User: What is the target, and where does the binder sit?

Expert: The target is 7-carboxy-7-deazaguanine synthase, possibly just one domain of it. The site is a strand near its N-terminus, with neighbouring helices and loops.

User: The target sequence is: MSIDAVLAEVSRHPTRQVCVTGGEPLAQKDAPQLLSALCDAGYEVALETSGALDISGVDPRVFRIMDLKAPSSGECGRNRWENLDCLTAKDEIKIVVASRNDYEWARETIGEHGLPARCPVLLSPAQGQIDPAELAEWILADGLEVRLQLQLHKVLWGNMRGK

The starting binder, a nanobody, is: QVQLQESGGGLVQAGSSLRLACAATGSISDFIAMGWYRQAPGKQRGMVAIIFHDGGTDYADSVKGRFTISRDNAKNTVYLQMNSLKPEDTATYYCHAIDVDESGGMIYLELYWGQGTQVTVSS

A model of the two together, with the target as the first chain:
């Protein structure tokens, strides 16, 4: 991967906020170097990651947005729970909710691990699988300490933006 | 979601040619780069060839003059023509794509990989 070519393309855009994402960035050996290079170039850098790999080695300047995979994903068993111990207040946890069962799992997981005390927690409705308004109503009824994030909005309200 | 599917791998004799294809499907966008990496057993995954959206290309020194990368934007497909194959070209070949998009004041840098296709070159 040519980090210089990536930096050149990123520099064509006026904004200074970059989110590195895709099919699990941390599986790529060059990802740590890319993340650091973006930070060195003066960008505010976020990383979206599945939570299945160890996140503790990521450059501390990077805002980590870590998924916790709910049961409907089929990847709930791949959550690396040890990652919770290295999250800081600048990081975020994101849970995609596709069903009432996913919501109930998320609610129990949030309580069991005290997730809001570690970092902001975002619930996102799986497009076409759950009504966002219905998810919002569940959150309000439970008084759950989370933020609702639509999947069409990538990282607009995260720690990176000072929300 | 973008999905990359490789095809065209196989077992061939040294001196032969193969053509690999990688089709992008799903939520398709104009990638800033698509390319091929390869990984032989016991080695790290290394760049083979990359083609940028402006038509520029880059090749590993070991394949220059023998391999040609091209793409068909209408089909969202990138090709690797591999001529004069050698036993040292034996590897799993992975399709790679890079997307950069701006939305809501944020640049999204998305990195994609295919599942890989095996190329084996016998002497």
């Amino acid at each position: 991967m040519s980090i210089d070519a990536v930096l050149a393309e990123v520099s064509r855009h006026p904004t200074r906020q970059v989110c590195v994402t895709g099919g699990e960035p941390l599986a790529q050996k060059d990802a740590p170097q890319l993340l650091s290079a973006l930070c060195d170039a003066g960008y505010e850098v976020a990383l979206e990651t599945s939570g299945a790999l160890d996140i503790s080695g990521v450059d501390p300047r990077v805002f980590r947005i870590m998924d916790l995979k709910a049961p409907s994903s089929g990847e709930c068993g791949r959550n690396r729970w040890e990652n919770l111990d290295c999250l800081t207040a600048k990081d975020e946890i994101k849970i995609v909710v596709a069903s009432r069962n996913d919501y109930e799992w998320a609610r129990e997981t949030i309580g069991e691990h005290g997730l809001p005390a570690r970092c902001p927690v975002l619930l996102s409705p799986a497009q076409g699988q759950i009504d966002p308004a219905e998810l919002a109503e569940w959150i309000l009824a439970d008084g759950l300490e989370v933020r609702l994030q639509l999947q069409l909005h990538k990282v607009l309200w995260g720690n990176m933006r000072g929300k | 979601q973008v999905q990359l599917q490789e095809s065209g791998g196989g077992l061939v004799q040294a001196g032969s040619s193969l053509r690999l294809a990688c089709a992008a499907t799903g939520s398709i966008s104009d990638f800033i780069a698509m390319g091929w990496y390869r990984q032989a057993p016991g080695k790290q995954r290394g760049m083979v060839a990359i083609i940028f959206h402006d038509g520029g290309t880059d090749y590993a020194d070991s394949v220059k003059g023998r391999f040609t990368i091209s793409r068909d934007n209408a089909k969202n497909t990138v090709y690797l023509q591999m001529n004069s194959l050698k036993p040292e070209d034996t590897a799993t070949y992975y399709c790679h794509a890079i997307d950069v998009d701006e939305s809501g004041g944020m640049i999204y840098l998305e990195l994609y990989w295919g599942q890989g296709t095996q190329v084996t070159v016998s002497s």

How do they meet?

Expert: Numbering runs sequentially along each chain, without an antibody scheme. The binder's CDR3, roughly residues 96 to 112, pairs backbone to backbone with target Gln17 to Gly23, while CDR1 and CDR2 touch the first helix. All structures and effects here are computed, and no binding has been measured. Each mutant is compared with the template, the best design so far.

User: Take glutamate in place of Met106, valine in place of Ile107 and phenylalanine in place of Tyr108. Together the old residues cover target Gln17 to Cys19, and Ile107 also reaches Val10, His13 and Thr15. Does the mutant gain or lose affinity?

Expert: It is predicted to lose a great deal, and no reliable complex emerges. Shortening 107 or charging 106 may weaken packing along the strand.

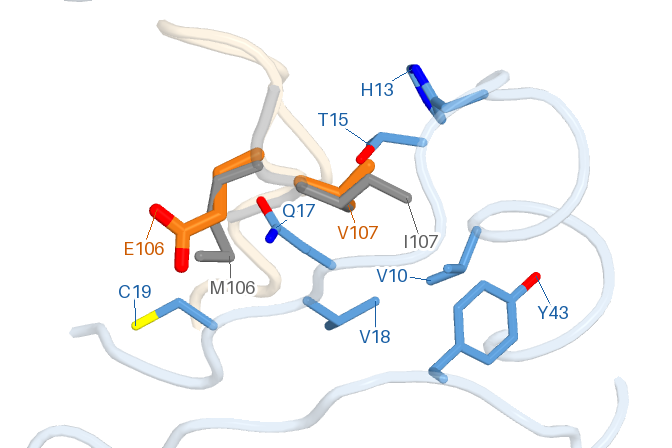
Valine in place of Ile107 and glutamate in place of Met106 near target Val10 and Gln17 to Cys19, with old side chains gray, new ones orange and target residues blue. The close-ups each come from a single predicted structure, whose polar contacts are dashed; the text follows the consensus of the predictions, so the two can differ.

User: Up, down or flat with tyrosine in place of Ile98, asparagine in place of Ser103 and arginine in place of Ile107? Ile98 grazes target Met1 and Val6, Ser103 has no steady partner, and Ile107 lies against Val10 and Val18.

Expert: Far down in the prediction, with no dependable placement. Arginine probably suits those valines poorly, though its effect isn't isolated.

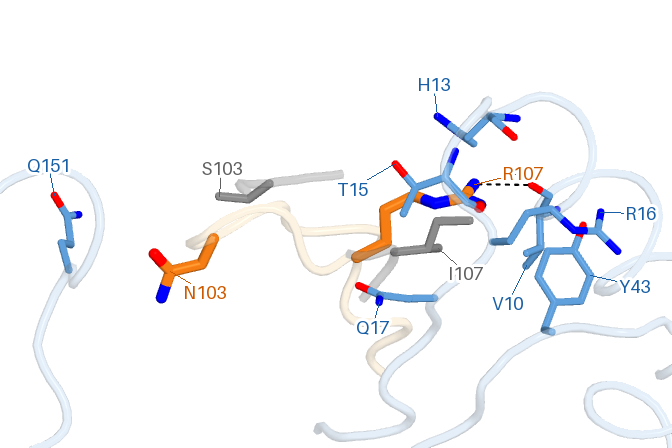
Arginine in place of Ile107 and asparagine in place of Ser103, with target Val10, His13 and Thr15.

User: Do isoleucine in place of Met106 and histidine in place of Tyr108 favour binding or disfavour it? Both old residues touch target Cys19; Met106 also meets Gln17 and Val18, and Tyr108 meets Lys154.

Expert: Neither, the predictions suggest. Ile106 keeps only Gln17 and His108 just brushes Cys19, so the lost contacts seem dispensable.

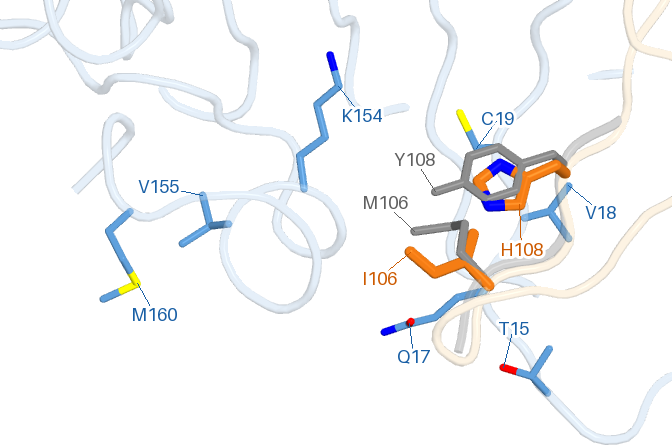
Isoleucine in place of Met106 and histidine in place of Tyr108, beside target Gln17, Cys19 and Lys154.

User: Is affinity gained or lost with methionine in place of Tyr108 and serine in place of Leu111? Tyr108 rests on target Cys19 and Lys154; Leu111 makes backbone hydrogen bonds with Thr21 and Gly23.

Expert: A heavy loss is predicted, and the binder's position becomes uncertain. Serine could make the same backbone bonds, so the missing hydrophobic bulk may matter, or the missing ring at 108.

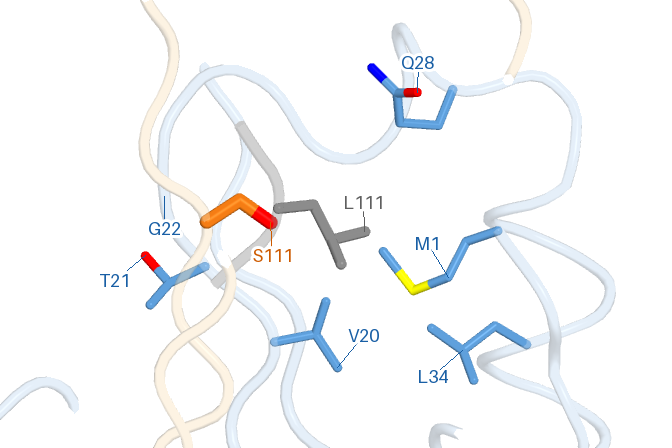
Serine in place of Leu111, near target Val20, Thr21 and Leu34.

User: Which way does binding go with valine in place of Phe52, aspartate in place of Val100 and tryptophan in place of Leu109? Phe52 touches target Ala5, Val100 touches Glu9 and His13, and Leu109 sits among Val6, Val20 and Leu34.

Expert: Sharply down, as modelled, with no trustworthy complex. Tryptophan may overfill that hydrophobic pocket, and aspartate could repel target Glu9.

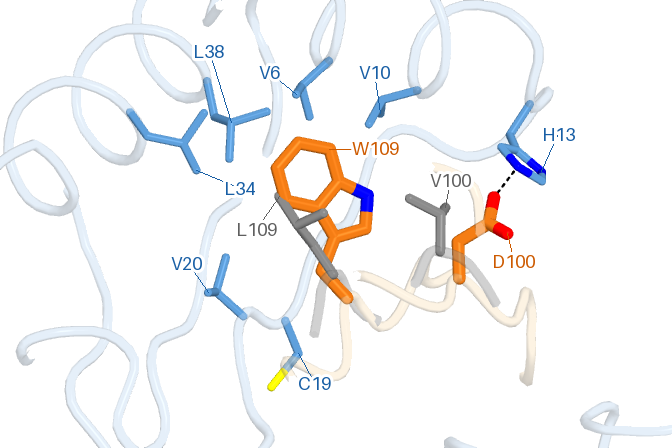
Tryptophan in place of Leu109 and aspartate in place of Val100, with target Val6, His13, Val20 and Leu34.

User: Do histidine in place of Gly104 and phenylalanine in place of Tyr108 help or hinder? Gly104 skims target Arg161, and Tyr108 contacts Cys19 and Lys154.

Expert: Neither, by prediction. Phe108 keeps both contacts, so the hydroxyl looks unnecessary. His104 finds no steady partner, and binder Met106 slips off target Val18.

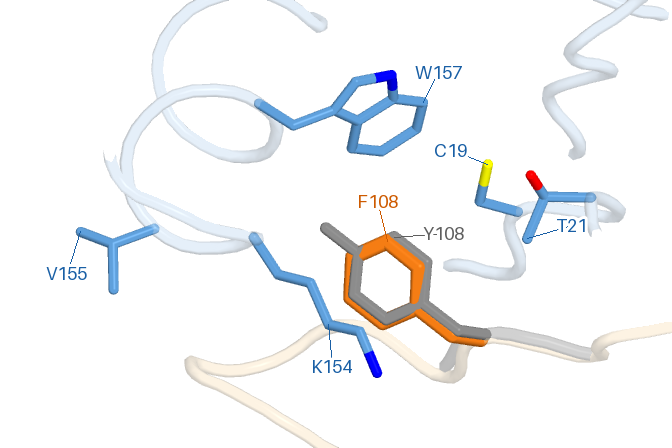
Phenylalanine in place of Tyr108, beside target Cys19 and Lys154.

User: Gain or loss with isoleucine in place of both Met106 and Leu109? Met106 lies along target Gln17 to Cys19, and Leu109 against Val6, Val20 and Leu34.

Expert: A predicted gain, and this mutant becomes the template. Ile109 keeps its backbone bonds and trades target Leu34 for Val10, Val18 and Leu38, while binder Ile98 settles against target Val6. Ile106 touches only Gln17 and was in an earlier neutral mutant, so 109 is the likelier cause. Isoleucine's branched shape suits a strand and may fit this pocket better.

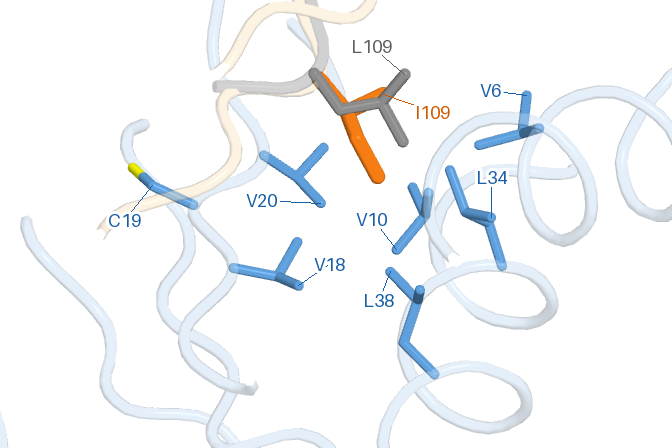
Isoleucine in place of Leu109, among target Val6, Val10, Val18, Val20 and Leu38.

User: Up, down or flat for histidine in place of Asp30, phenylalanine in place of Ile32 and proline in place of Ile107? Asp30 has no stable contact, Ile32 meets target Val6 and Glu9, and Ile107 pairs with Gln17 and Cys19.

Expert: Predicted binding is far down, with no convincing arrangement. Proline lacks the backbone NH used in strand pairing, and phenylalanine may crowd the helix.

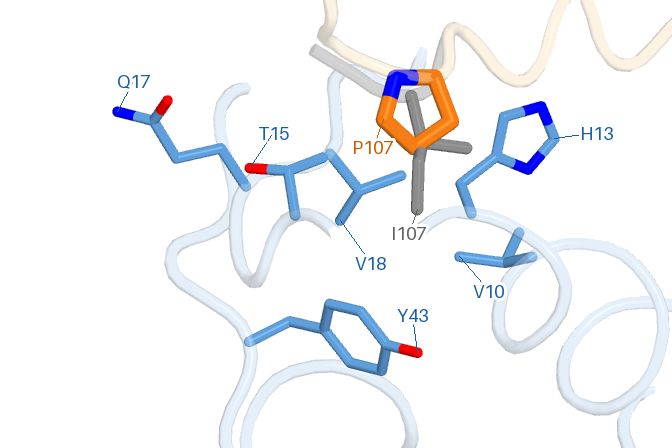
Proline in place of Ile107, near target Val10, Gln17 and Val18.

User: Is binding favoured by glutamine in place of both Asp30 and Asp99, plus serine in place of His96? Asp30 lacks a partner, His96 hydrogen-bonds to target Gln28, and Asp99 forms a salt bridge with Arg161.

Expert: The computed effect is about neutral. Ser96 only grazes Gln28, neither glutamine holds a contact, and binder Val100 leaves target Val10. Those polar links apparently add little, perhaps because water competes for them.

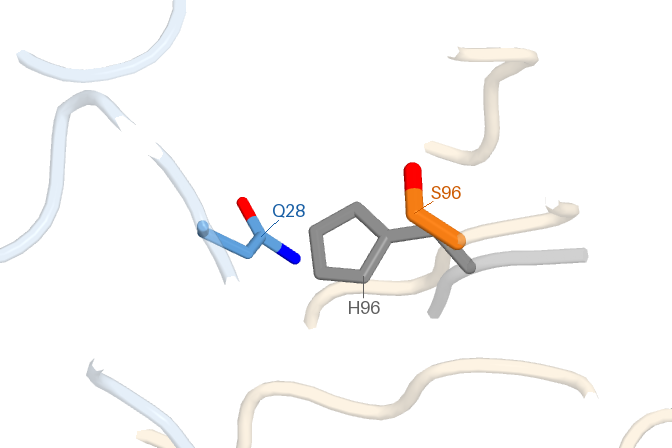
Serine in place of His96, beside target Gln28.

User: Does affinity rise or fall with asparagine in place of Asp30, leucine in place of Phe52 and phenylalanine in place of Ile98? Asp30 is unengaged, Phe52 covers target Ser2 and Ala5, and Ile98 touches Val6.

Expert: It is predicted to fall. Phe98 adds target Met1, but Asn30 and Leu52 hold nothing, and binder Ile32, His96 and Val100 lose their contacts with target Val6, Gln28 and Val10 respectively. The ring at 98 may nudge its neighbours away.

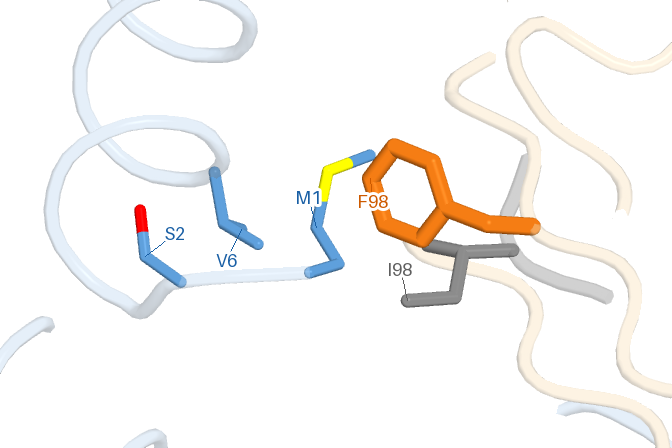
Phenylalanine in place of Ile98, by target Met1, Ser2 and Val6.

User: Up, down or flat with tyrosine in place of Val100, tryptophan in place of Glu102 and alanine in place of Leu111? The old residues touch target Glu9 and Val10, His13, and Pro25, respectively.

Expert: Steeply down in the prediction, and the binding mode is unresolved. Shrinking 111 again accompanies a large loss, though the two new rings could also clash.

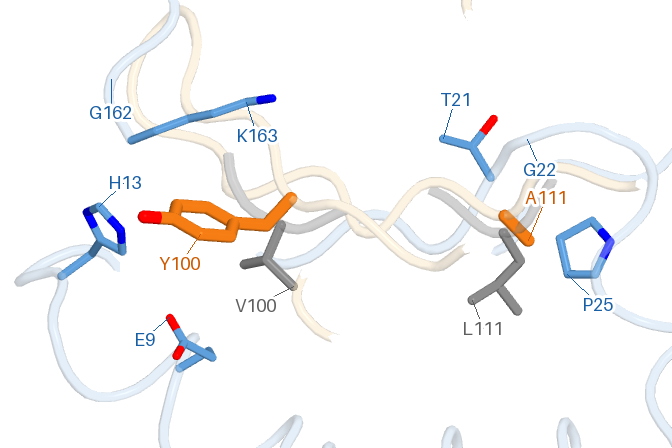
Alanine in place of Leu111 and tyrosine in place of Val100, with target Glu9, His13 and Pro25.

User: Do asparagine in place of Ser103, aspartate in place of Gly104 and proline in place of Ile107 favour binding? Ser103 touches target Trp157, Gly104 has no regular partner, and Ile107 bonds to the strand while reaching Val10.

Expert: They are predicted to disfavour it. Pro107 loses Val10 and the backbone bond to Gln17, and binder Gly105 loses its bond to target Thr15, suggesting frayed pairing. Asn103 just brushes target His153 and Asp104 stays free. New contacts from binder Tyr108 to target Thr21 and His153 don't appear to compensate.

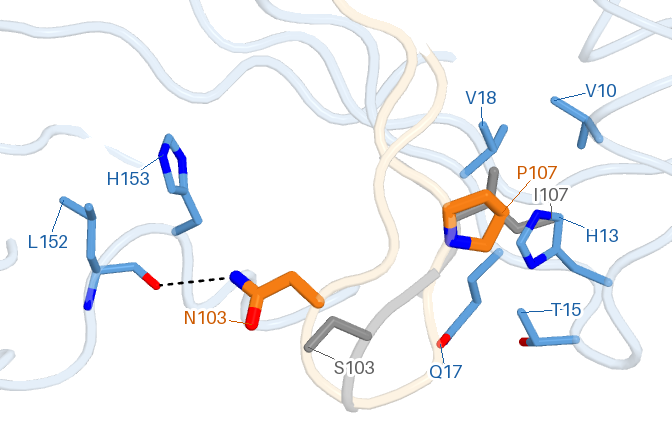
Proline in place of Ile107 and asparagine in place of Ser103, with target Val10, Gln17 and His153.

User: Is affinity gained or lost with valine in place of Ile32, threonine in place of Glu110 and phenylalanine in place of Leu111? Ile32 meets target Val6 and Glu9, Glu110 touches Thr21 and salt-bridges Arg161, and Leu111 rests on Pro25.

Expert: Gained, by prediction, so all three mutations enter the template. Phe111 keeps the backbone bonds and Pro25, adding target Met1, Val20, Gln28 and Leu34. Val32 adds Ala5, and Thr110 keeps Thr21 without the salt bridge. The ring plausibly fills a hydrophobic hollow, though the credit can't be divided.

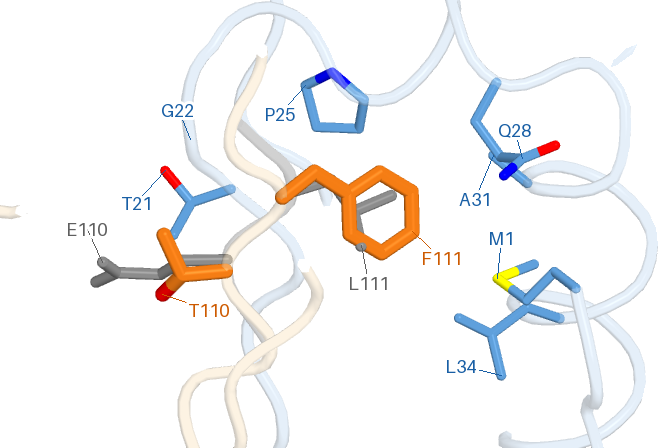
Phenylalanine in place of Leu111 and threonine in place of Glu110, near target Thr21, Pro25, Gln28 and Leu34.

User: Which way with phenylalanine in place of Tyr108, tyrosine in place of Ile109 and lysine in place of Thr110? Tyr108 touches target Cys19, Ile109 fills the pocket around Val6 and Val20, and Thr110 touches Thr21.

Expert: Far down, as computed, with no credible complex. Phe108 was tolerated before, which points to Lys110 or Tyr109. Like tryptophan, tyrosine may be too large for that pocket.

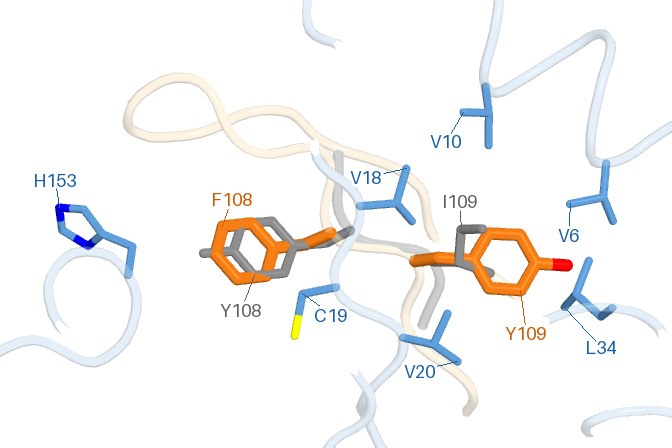
Tyrosine in place of Ile109 and phenylalanine in place of Tyr108, with target Val6, Cys19 and Val20.

User: Is binding helped or hindered by glutamine in place of Gly104 and aspartate in place of both Gly105 and Tyr108? Gly104 is free, Gly105's backbone bonds to target Thr15, and Tyr108 covers Cys19.

Expert: Hindered, the predictions say, although Asp108 salt-bridges target Lys154 and binder Glu102 gains a hydrogen bond to target Thr15. Gln104 grazes Leu156, and Asp105 only skims Thr15 and Gln17. Losing the glycine's bond and the cover on Cys19 probably outweighs the new polar links.

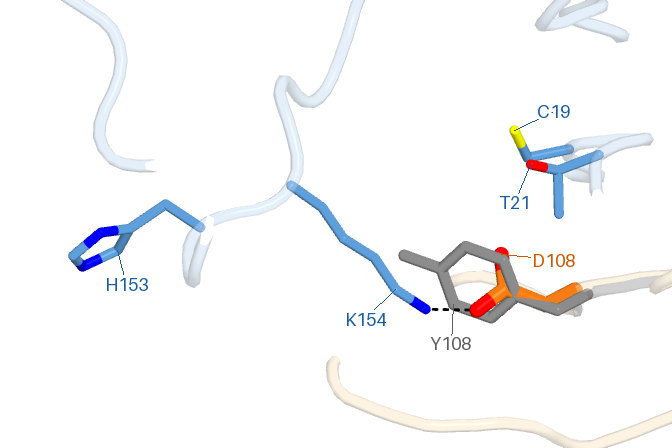
Aspartate in place of Tyr108, near target Cys19 and Lys154.

User: Gain or loss with glycine in place of Val100, alanine in place of Ile106 and phenylalanine in place of Ile107? Val100 touches target Glu9 and Val10, Ile106 touches Gln17 and Trp157, and Ile107 touches Val10, His13, Thr15 and Val18.

Expert: A large predicted loss. Ala106 keeps its partners, but Gly100 holds nothing, Phe107 loses Thr15 and Val18, and binder Glu102 leaves target His13. The backbone bonds at 107 survive, so pairing seems insufficient without side-chain packing.

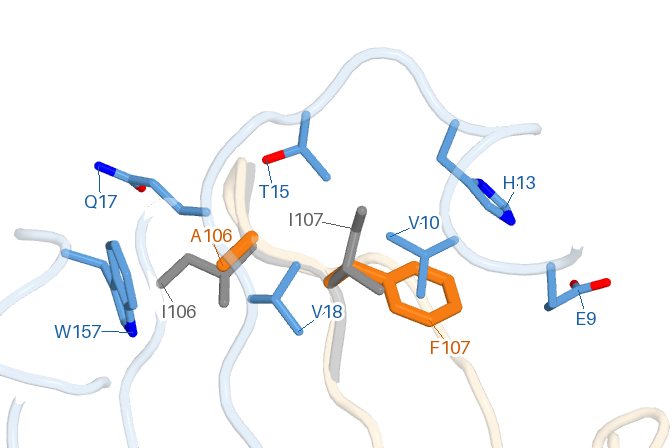
Phenylalanine in place of Ile107 and alanine in place of Ile106, with target Val10, Thr15, Val18 and Trp157.

User: Up, down or flat with threonine in place of Phe52, glutamine in place of Asp101 and arginine in place of Gly104? Only Phe52 has steady contacts, with target Ser2 and Ala5.

Expert: Up in the prediction, making this the template. Thr52 keeps only Ala5, Gln101 has no steady partner, and Arg104 lightly touches target His153 and Met160. These contacts don't explain the gain.

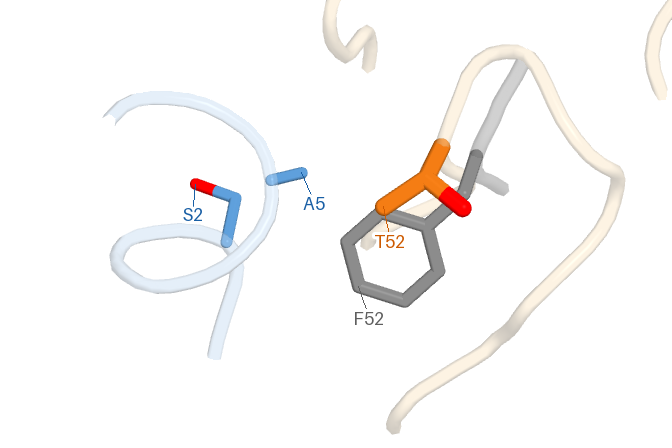
Threonine in place of Phe52, beside target Ser2 and Ala5.

User: Which design is best overall, and what does this target want?

Expert: That last template, with a confidently modelled interface and far better predicted binding than the start: QVQLQESGGGLVQAGSSLRLACAATGSISDFVAMGWYRQAPGKQRGMVAIITHDGGTDYADSVKGRFTISRDNAKNTVYLQMNSLKPEDTATYYCHAIDVQESRGIIYITFYWGQGTQVTVSS

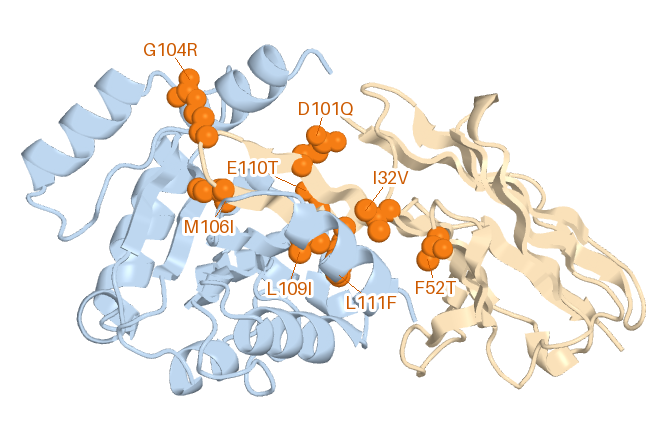
The whole final complex, with the target pale blue, the binder pale orange and side chains that differ from the start as orange spheres.

It carries Val32, Thr52, Gln101, Arg104, Ile106, Ile109, Thr110 and Phe111. Since mutations came in groups, individual roles are inferred.

The predictions favour a CDR3 strand paired with target Gln17 to Gly23 and anchored by alternating hydrophobic side chains: isoleucine at 107 against target Val10 and Val18, isoleucine at 109 among Val6, Val20 and Leu38, and phenylalanine at 111 by Pro25 and Leu34. Compact hydrophobic residues at binder 32, 98 and 100 suit the first helix, and glycine at 105 keeps the bond to target Thr15. Binder 104 and 106 are more forgiving, 108 accepts several rings, and salt bridges seem to count for little.

The predictions weigh against proline, charge or a ring at 107, large aromatics at 109, small residues at 111, and trading hydrophobic packing for polar contacts.